# Mutating a minibinder against a DUF507 protein

The target is a DUF507 domain-containing protein from Desulfuromonadales.

Target sequence: MRLNDEQIIRLANGVFDALSRSGQMTLKAEQGLVVARLAETIREDLAGEQGLDEEARKLLDAHLAKAPPGVDRQKLFIMIKQKLAQERGIEL

Starting binder sequence: SEPERAARIFIEALNAGLPELDAQLAELLGVEEDTEEKRRERRRFLARFARRLARRLGGDPPSPEEERAIEEGRPPPSQ

A model of the two together, with the target as the first chain:
């Protein structure tokens, strides 16, 4: 999943709107600060996953040079990505 | 405690607003044919986001059942 900075901010505002409908917002935090924190969280999550996807694809290509016939590429990609995340302490 | 209650409120608010957030995310991504795989990817992202947000607030993350409900697009069992 890829979002640019404008799209990330729009999503963060959407999350803020959903939180505001619950009627329970921290009185000590202003909307701009809350939205910025939400955007940072979204940005960090997307950047971490994008980096894992790129590395997992490189490892997948290397594995497929030696893979037996009938290997499910998508399942292998998911397994490699999960292993990389575990090795790097990145939560998926 | 105050951090735990704040995190619970955010998880509940996200879950209640999930259809609107999911629709907004699909629109932002420019989804033309909304396959089950695309919907699952968005819900997995939203579930992961809820966990990260709860941790930043110093509260407990969503339970596995709550994350599964978010990923499946249904209300959490504690609601």
């Amino acid at each position: 999943m890829r979002l640019n900075d404008e799209q990330i901010i729009r999503l963060a505002n959407g999350v803020f709107d959903a939180l505001s409908r619950s009627g329970q917002m921290t009185l000590k935090a202003e909307q701009g600060l809350v939205v910025a924190r939400l955007a940072e969280t979204i940005r960090e999550d997307l950047a971490g996953e994008q980096g894992l996807d790129e590395e997992a694809r490189k490892l997948l290509d290397a594995h497929l040079a030696k893979a037996p016939p009938g290997v499910d590429r998508q399942k292998l990609f998911i397994m490699i990505k999960q292993k990389l995340a575990q090795e790097r302490g990145i939560e998926l | 405690s105050e951090p735990e209650r704040a995190a619970r409120i955010f998880i509940e608010a996200l879950n209640a607003g999930l259809p609107e957030l999911d629709a907004q995310l699909a629109e932002l991504l420019g989804v033309e044919e909304d396959t089950e795989e695309k919907r699952r990817e968005r819900r997995r992202f939203l579930a992961r986001f809820a966990r990260r947000l709860a941790r930043r607030l110093g509260g407990d993350p969503p339970s596995p059942e709550e994350e599964r409900a978010i990923e499946e697009g249904r209300p959490p069992p504690s609601q």

Every structure and outcome here is a computed estimate, presumably plausible but never measured.

## Step 1: Glu20Tyr, Leu25Tyr, Leu28Asn

Together, Glu20Tyr, Leu25Tyr and Leu28Asn score below the starting design, which remains the incumbent, the best so far. Neither design is placed reliably on the target, so contacts cannot explain the cost of these helix 1 mutations.

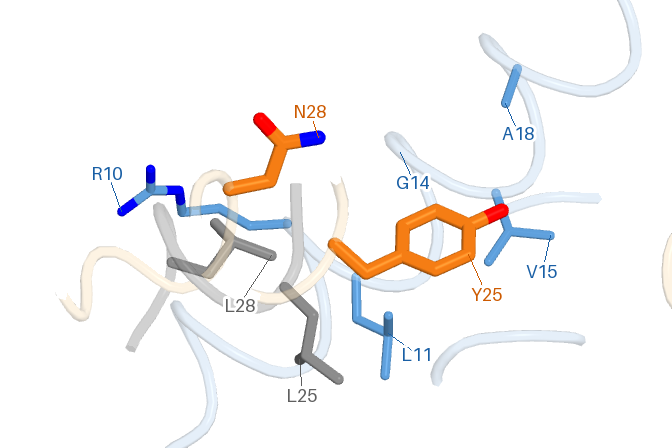
Leu28Asn and Leu25Tyr, with the old binder overlaid on the new pose, showing old side chains in gray, new ones in orange and target Arg10, Leu11 and Val15 in blue. Throughout, dashed lines are the polar contacts of just the one model drawn; a bond that most other predictions lack is treated as absent in the text.

## Step 2: Arg55His

Arg55His leaves the prediction about level and is not kept. The shorter, mostly neutral histidine in helix 2 finds no consistent partner on the target.

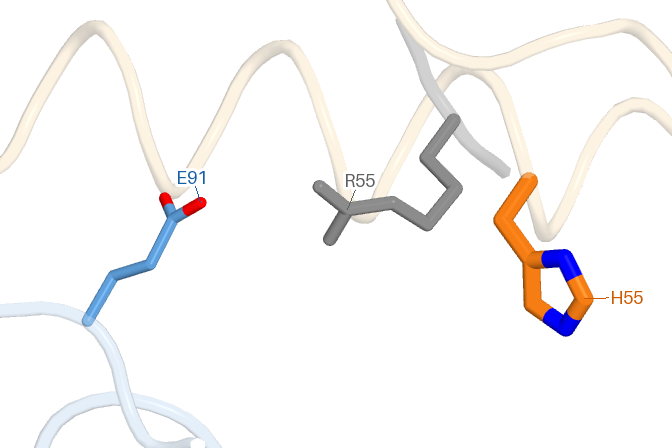
Arg55His with target Glu91.

## Step 3: Phe45Ile

The predicted effect of Phe45Ile is neutral, so the incumbent stays. The isoleucine in helix 2 rests against target Met1, but the incumbent's uncertain placement prevents comparison with the aromatic ring.

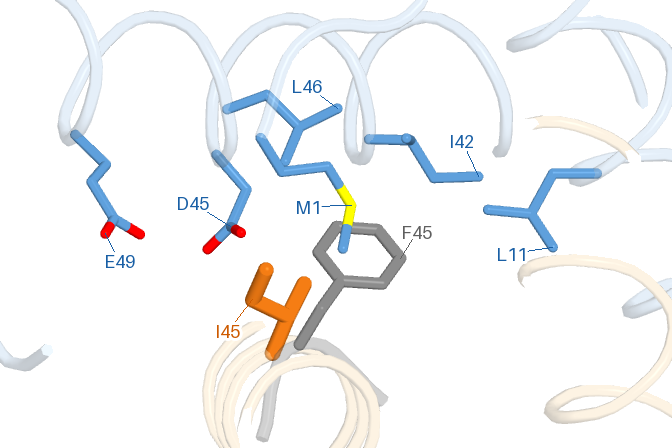
Phe45Ile with target Met1, Leu11 and Leu46.

## Step 4: Leu21Phe

Leu21Phe is predicted to destabilize the complex and is dropped. A rigid ring may be too bulky for this helix 1 site, though neither design docks clearly enough to tell.

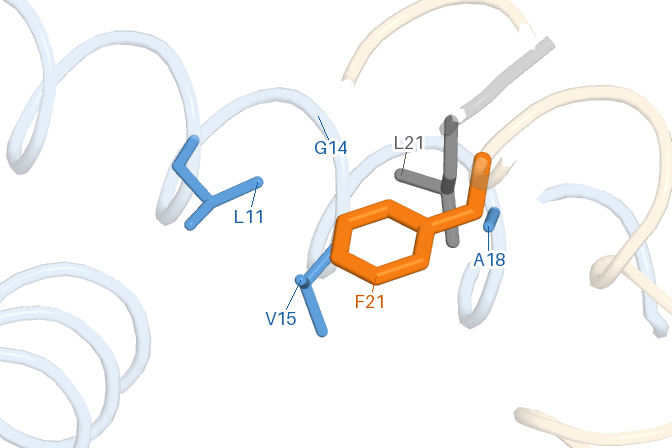
Leu21Phe with target Leu11, Gly14, Val15 and Ala18.

## Step 5: Arg56Lys

With Arg56Lys the modelled interface improves, giving a new incumbent. The previously unsettled binder takes a defined position, with Lys56 in helix 2 touching and hydrogen bonding to target Thr41 and forming a salt bridge with target Glu44. Both side chains are positive, so lysine's compact tip may be what suits this spot.

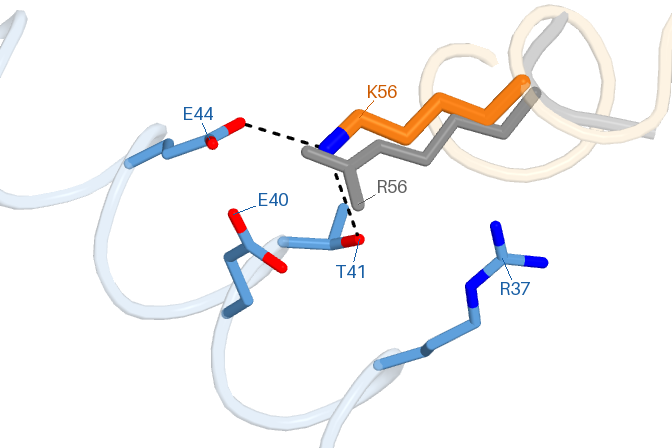
Arg56Lys with target Thr41 and Glu44.

## Step 6: Leu14Ala, Arg52Lys, Lys56Glu

Leu14Ala, Arg52Lys and Lys56Glu have a negative predicted effect and are discarded. In the incumbent, Leu14 grazes target Val15 and Leu19, while Arg52 pairs with target Asp45. The variant's placement is uncertain. Glu56 would plausibly repel target Glu44, though its effect is not isolated.

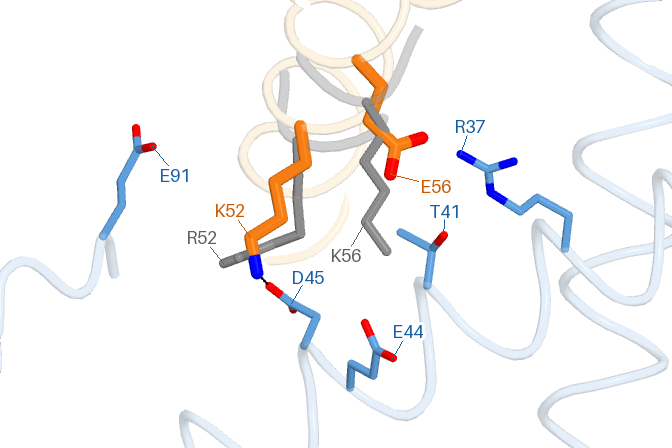
Arg52Lys and Lys56Glu with target Thr41, Glu44 and Asp45.

## Step 7: Leu25Asn, Leu53Ile

The modelled interface deteriorates with Leu25Asn and Leu53Ile, and the incumbent stands. Its Leu25 lies against target Met1 and Leu3, and its Leu53 against target Leu38 and Thr41. The variant no longer docks reliably, perhaps because asparagine puts a polar amide into a nonpolar patch, although isoleucine's different branching could contribute.

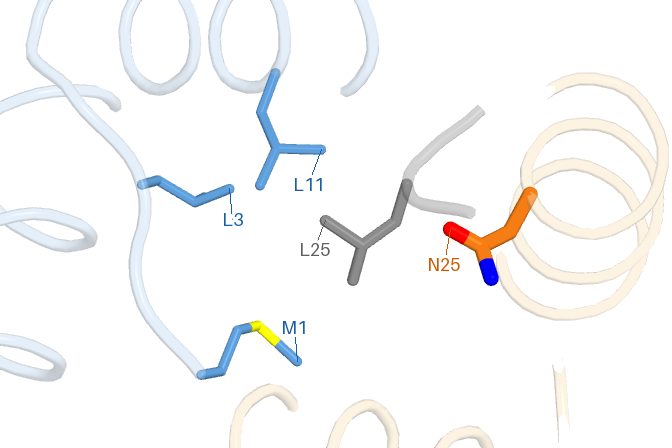
Leu25Asn, overlaid on the earlier pose, with target Met1, Leu3 and Leu11.

## Step 8: Gln24Leu

Gln24Leu is predicted to stabilize the complex and is carried forward. The glutamine in helix 1 only brushes target Gly14, whereas leucine nestles against target Leu11, probably extending the hydrophobic interface. Elsewhere, binder Arg51 gains contact with target Glu91.

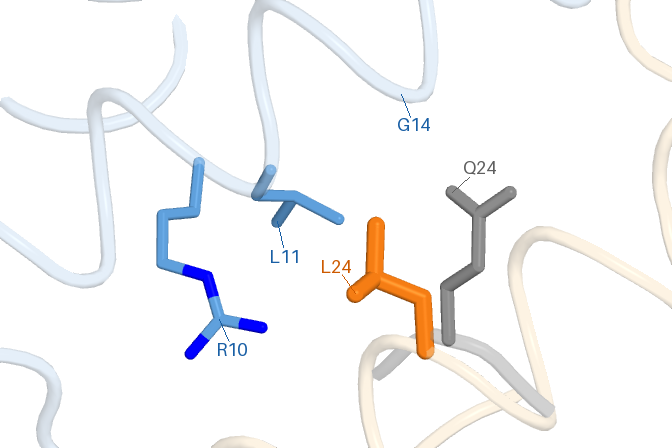
Gln24Leu with target Arg10, Leu11 and Gly14.

## Step 9: Ile9Ala, Leu28Asp, Leu29Asp

Ile9Ala, Leu28Asp and Leu29Asp together score below the incumbent and are dropped. In helix 1, Ala9 still reaches target Gln24 but loses target Met25. Asp28 gains a salt bridge to target Arg10 but gives up contact with target Leu11 and a backbone hydrogen bond to target Gln7. Asp29 loses target Met1 and Leu3. The new charge pair apparently cannot repay so much lost nonpolar contact.

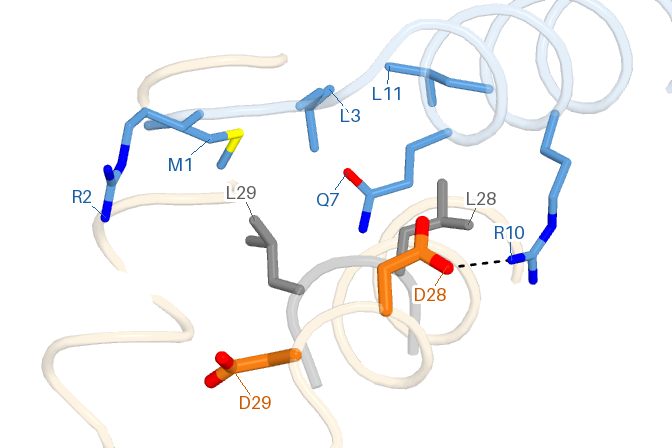
Leu28Asp and Leu29Asp with target Met1, Leu3, Gln7, Arg10 and Leu11.

## Step 10: Glu2Lys, Glu12Arg

Glu2Lys and Glu12Arg score on a par with the incumbent and are not kept. Binder Glu12 only skims target Gln24, and neither new side chain engages the target steadily. These peripheral helix 1 sites seem to tolerate charge reversal, despite some lost packing nearby.

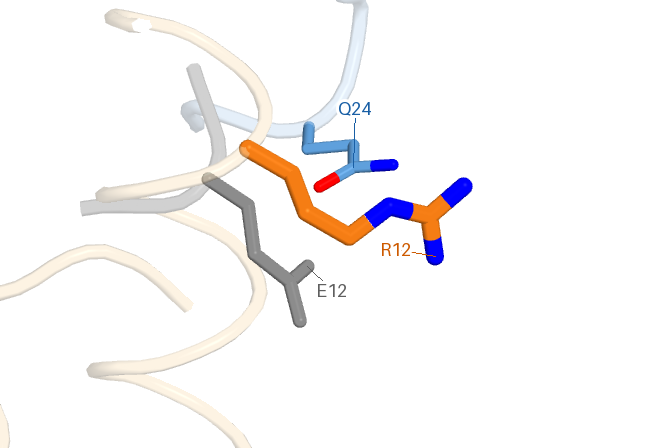
Glu12Arg with target Gln24.

## Step 11: Glu27Ala, Leu28Gly, Lys56Arg

For Glu27Ala, Leu28Gly and Lys56Arg, the predicted effect is strongly negative, and the incumbent stays. Docking becomes uncertain. Binder Glu27 has no steady partner to lose, but glycine removes the leucine lying against target Gln7, Arg10 and Leu11 and may loosen the helix. Arg56 also undoes the mutation from step 5, so the blame may be shared.

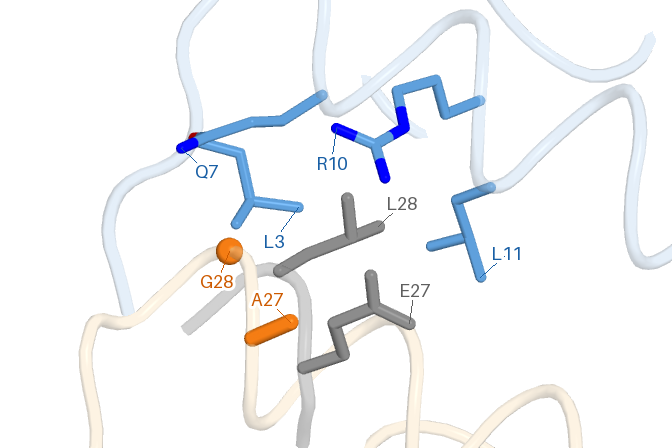
Leu28Gly and Glu27Ala with target Gln7, Arg10 and Leu11.

## Step 12: Arg48Lys

Arg48Lys makes little predicted difference and is set aside. Lysine in helix 2 keeps the salt bridge to target Glu49 and contact with target Leu92, but loses the bridge to target Asp45. Some contacts elsewhere also disappear. Retaining a positive charge beside this acidic patch may be enough.

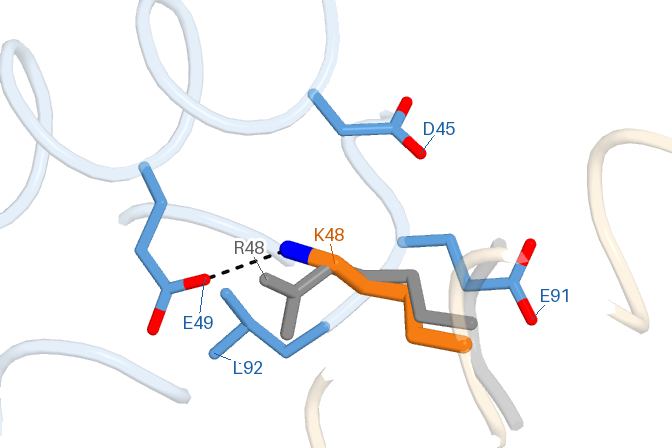
Arg48Lys with target Asp45, Glu49 and Leu92.

## Step 13: Arg52Val, Leu53Gln

The pair Arg52Val and Leu53Gln scores above the incumbent and is adopted. In helix 2, Val52 still touches target Thr41 but no longer target Asp45. Gln53 preserves leucine's contact with target Leu38 and adds a hydrogen bond to target Thr41. An amide may suit this partly polar surface, though neither mutation is tested alone.

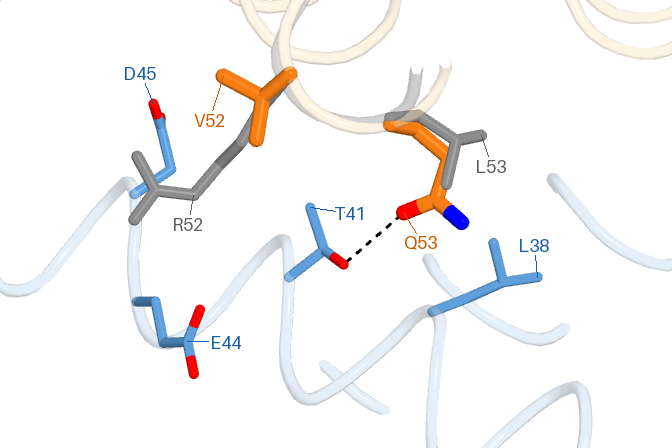
Arg52Val and Leu53Gln with target Leu38, Thr41 and Asp45.

## Step 14: Leu25Tyr

Leu25Tyr is predicted to destabilize the complex severely and is rejected. Leucine fits against target Met1 and Leu3, while the tyrosine variant has no dependable placement. Its large, hydroxyl-bearing ring probably fits this nonpolar site poorly, which is consistent with step 1.

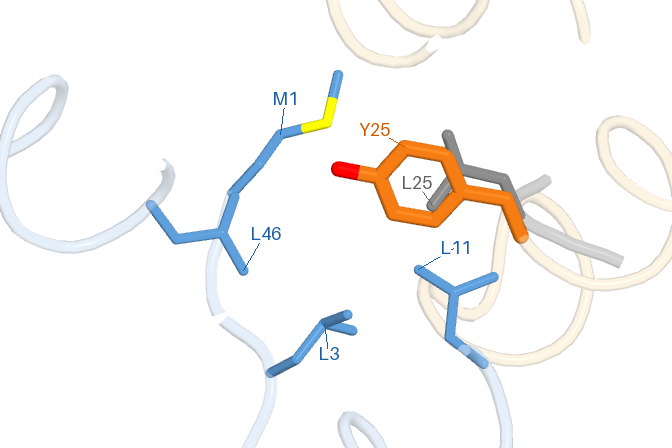
Leu25Tyr with target Met1, Leu3, Leu11 and Leu46.

## Step 15: Phe49Leu, Glu71Ile, Ser78Pro

Phe49Leu, Glu71Ile and Ser78Pro have a positive predicted effect and join the incumbent. In helix 2, Phe49 contacts target Val15, Thr41 and Ile42, and leucine retains only Ile42. Binder Phe10 now reaches target Val15 and Leu38, suggesting that the smaller residue allows repacking. Binder positions 71, in helix 3, and 78, in a loop, have no steady target contact before or after, but could help indirectly.

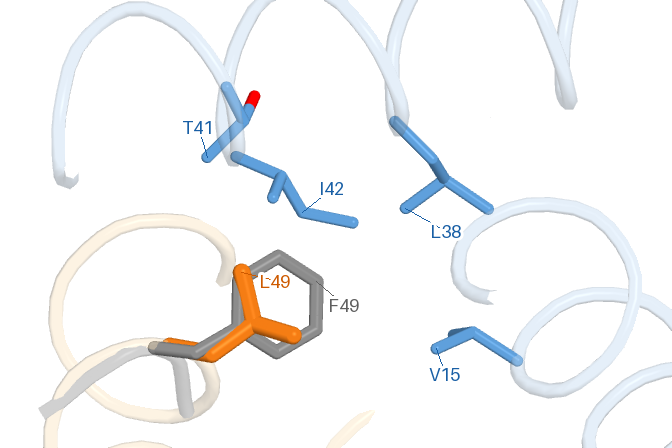
Phe49Leu with target Val15, Leu38, Thr41 and Ile42.

## Step 16: Phe45Val

With Phe45Val the modelled interface deteriorates sharply, leaving the incumbent in place. Phenylalanine spans target Met1, Leu11 and Leu46, and the valine variant cannot be placed reliably. Losing that reach may be costly in this particular sequence.

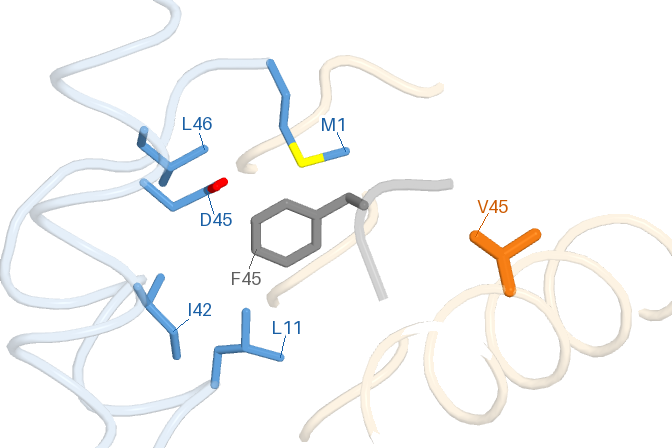
Phe45Val, overlaid on the earlier pose, with target Met1, Leu11 and Leu46.

## Step 17: Pro3Gly, Glu12Asn, Phe45Val

Combined, Pro3Gly, Glu12Asn and Phe45Val score above the incumbent and are kept. Val45 retains only target Met1, which binder Arg42 now also touches, while binder Glu41 comes near the like-charged target Glu49. Binder positions 3 and 12 engage no steady partner in either design. The contacts do not explain the reversal from step 16, but the same valine evidently fares differently alongside these helix 1 mutations.

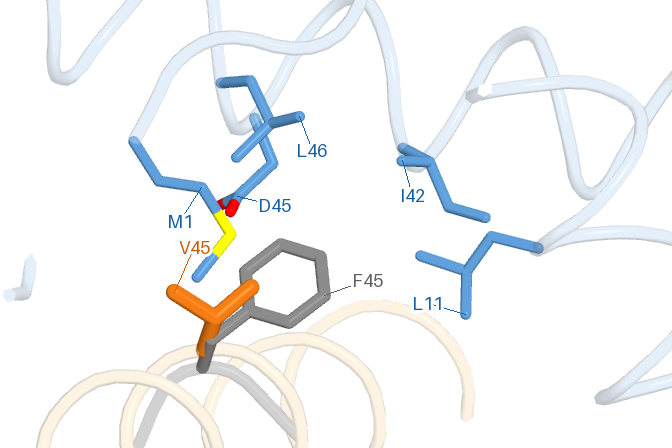
Phe45Val with target Met1, Leu11, Ile42 and Leu46.

## What this target wants from a binder

The design from step 17 is the best overall, scoring far above the start with a confidently predicted interface. It carries Pro3Gly, Glu12Asn, Gln24Leu, Phe45Val, Phe49Leu, Arg52Val, Leu53Gln, Arg56Lys, Glu71Ile and Ser78Pro.

Final binder sequence: SEGERAARIFINALNAGLPELDALLAELLGVEEDTEEKRRERRRVLARLARVQARKLGGDPPSPEEERAIIEGRPPPPQ

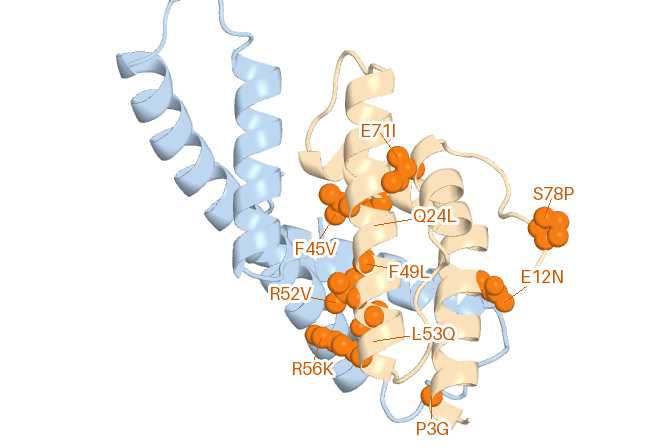
The final complex, with the target in pale blue, the binder in pale orange and side chains that differ from the start as orange spheres.

The predictions favor a nonpolar face on binder helix 1. Leucines at 24, 25, 28 and 29 cover target Met1, Leu3 and Leu11, while binder Phe10, Ala13 and Leu21 meet the patch around target Val15 and Leu19.

On helix 2, they favor lysine at 56, facing target Thr41 and Glu44. Positive side chains at binder 44, 48, 51 and 55 complement target Asp45, Glu49 and Glu91. A hydrogen-bonding glutamine at 53 and a moderately sized leucine at 49 belong to favored combinations. Binder position 45 meets target Met1 with a hydrophobic side chain whose preferred size depends on the rest of the sequence.

The predictions argue against tyrosine at binder position 25 and, with less structural support, phenylalanine at 21. Combined mutations also suggest avoiding polar replacements for the leucines at 25, 28 and 29, glycine at 28 and a negative charge at 56.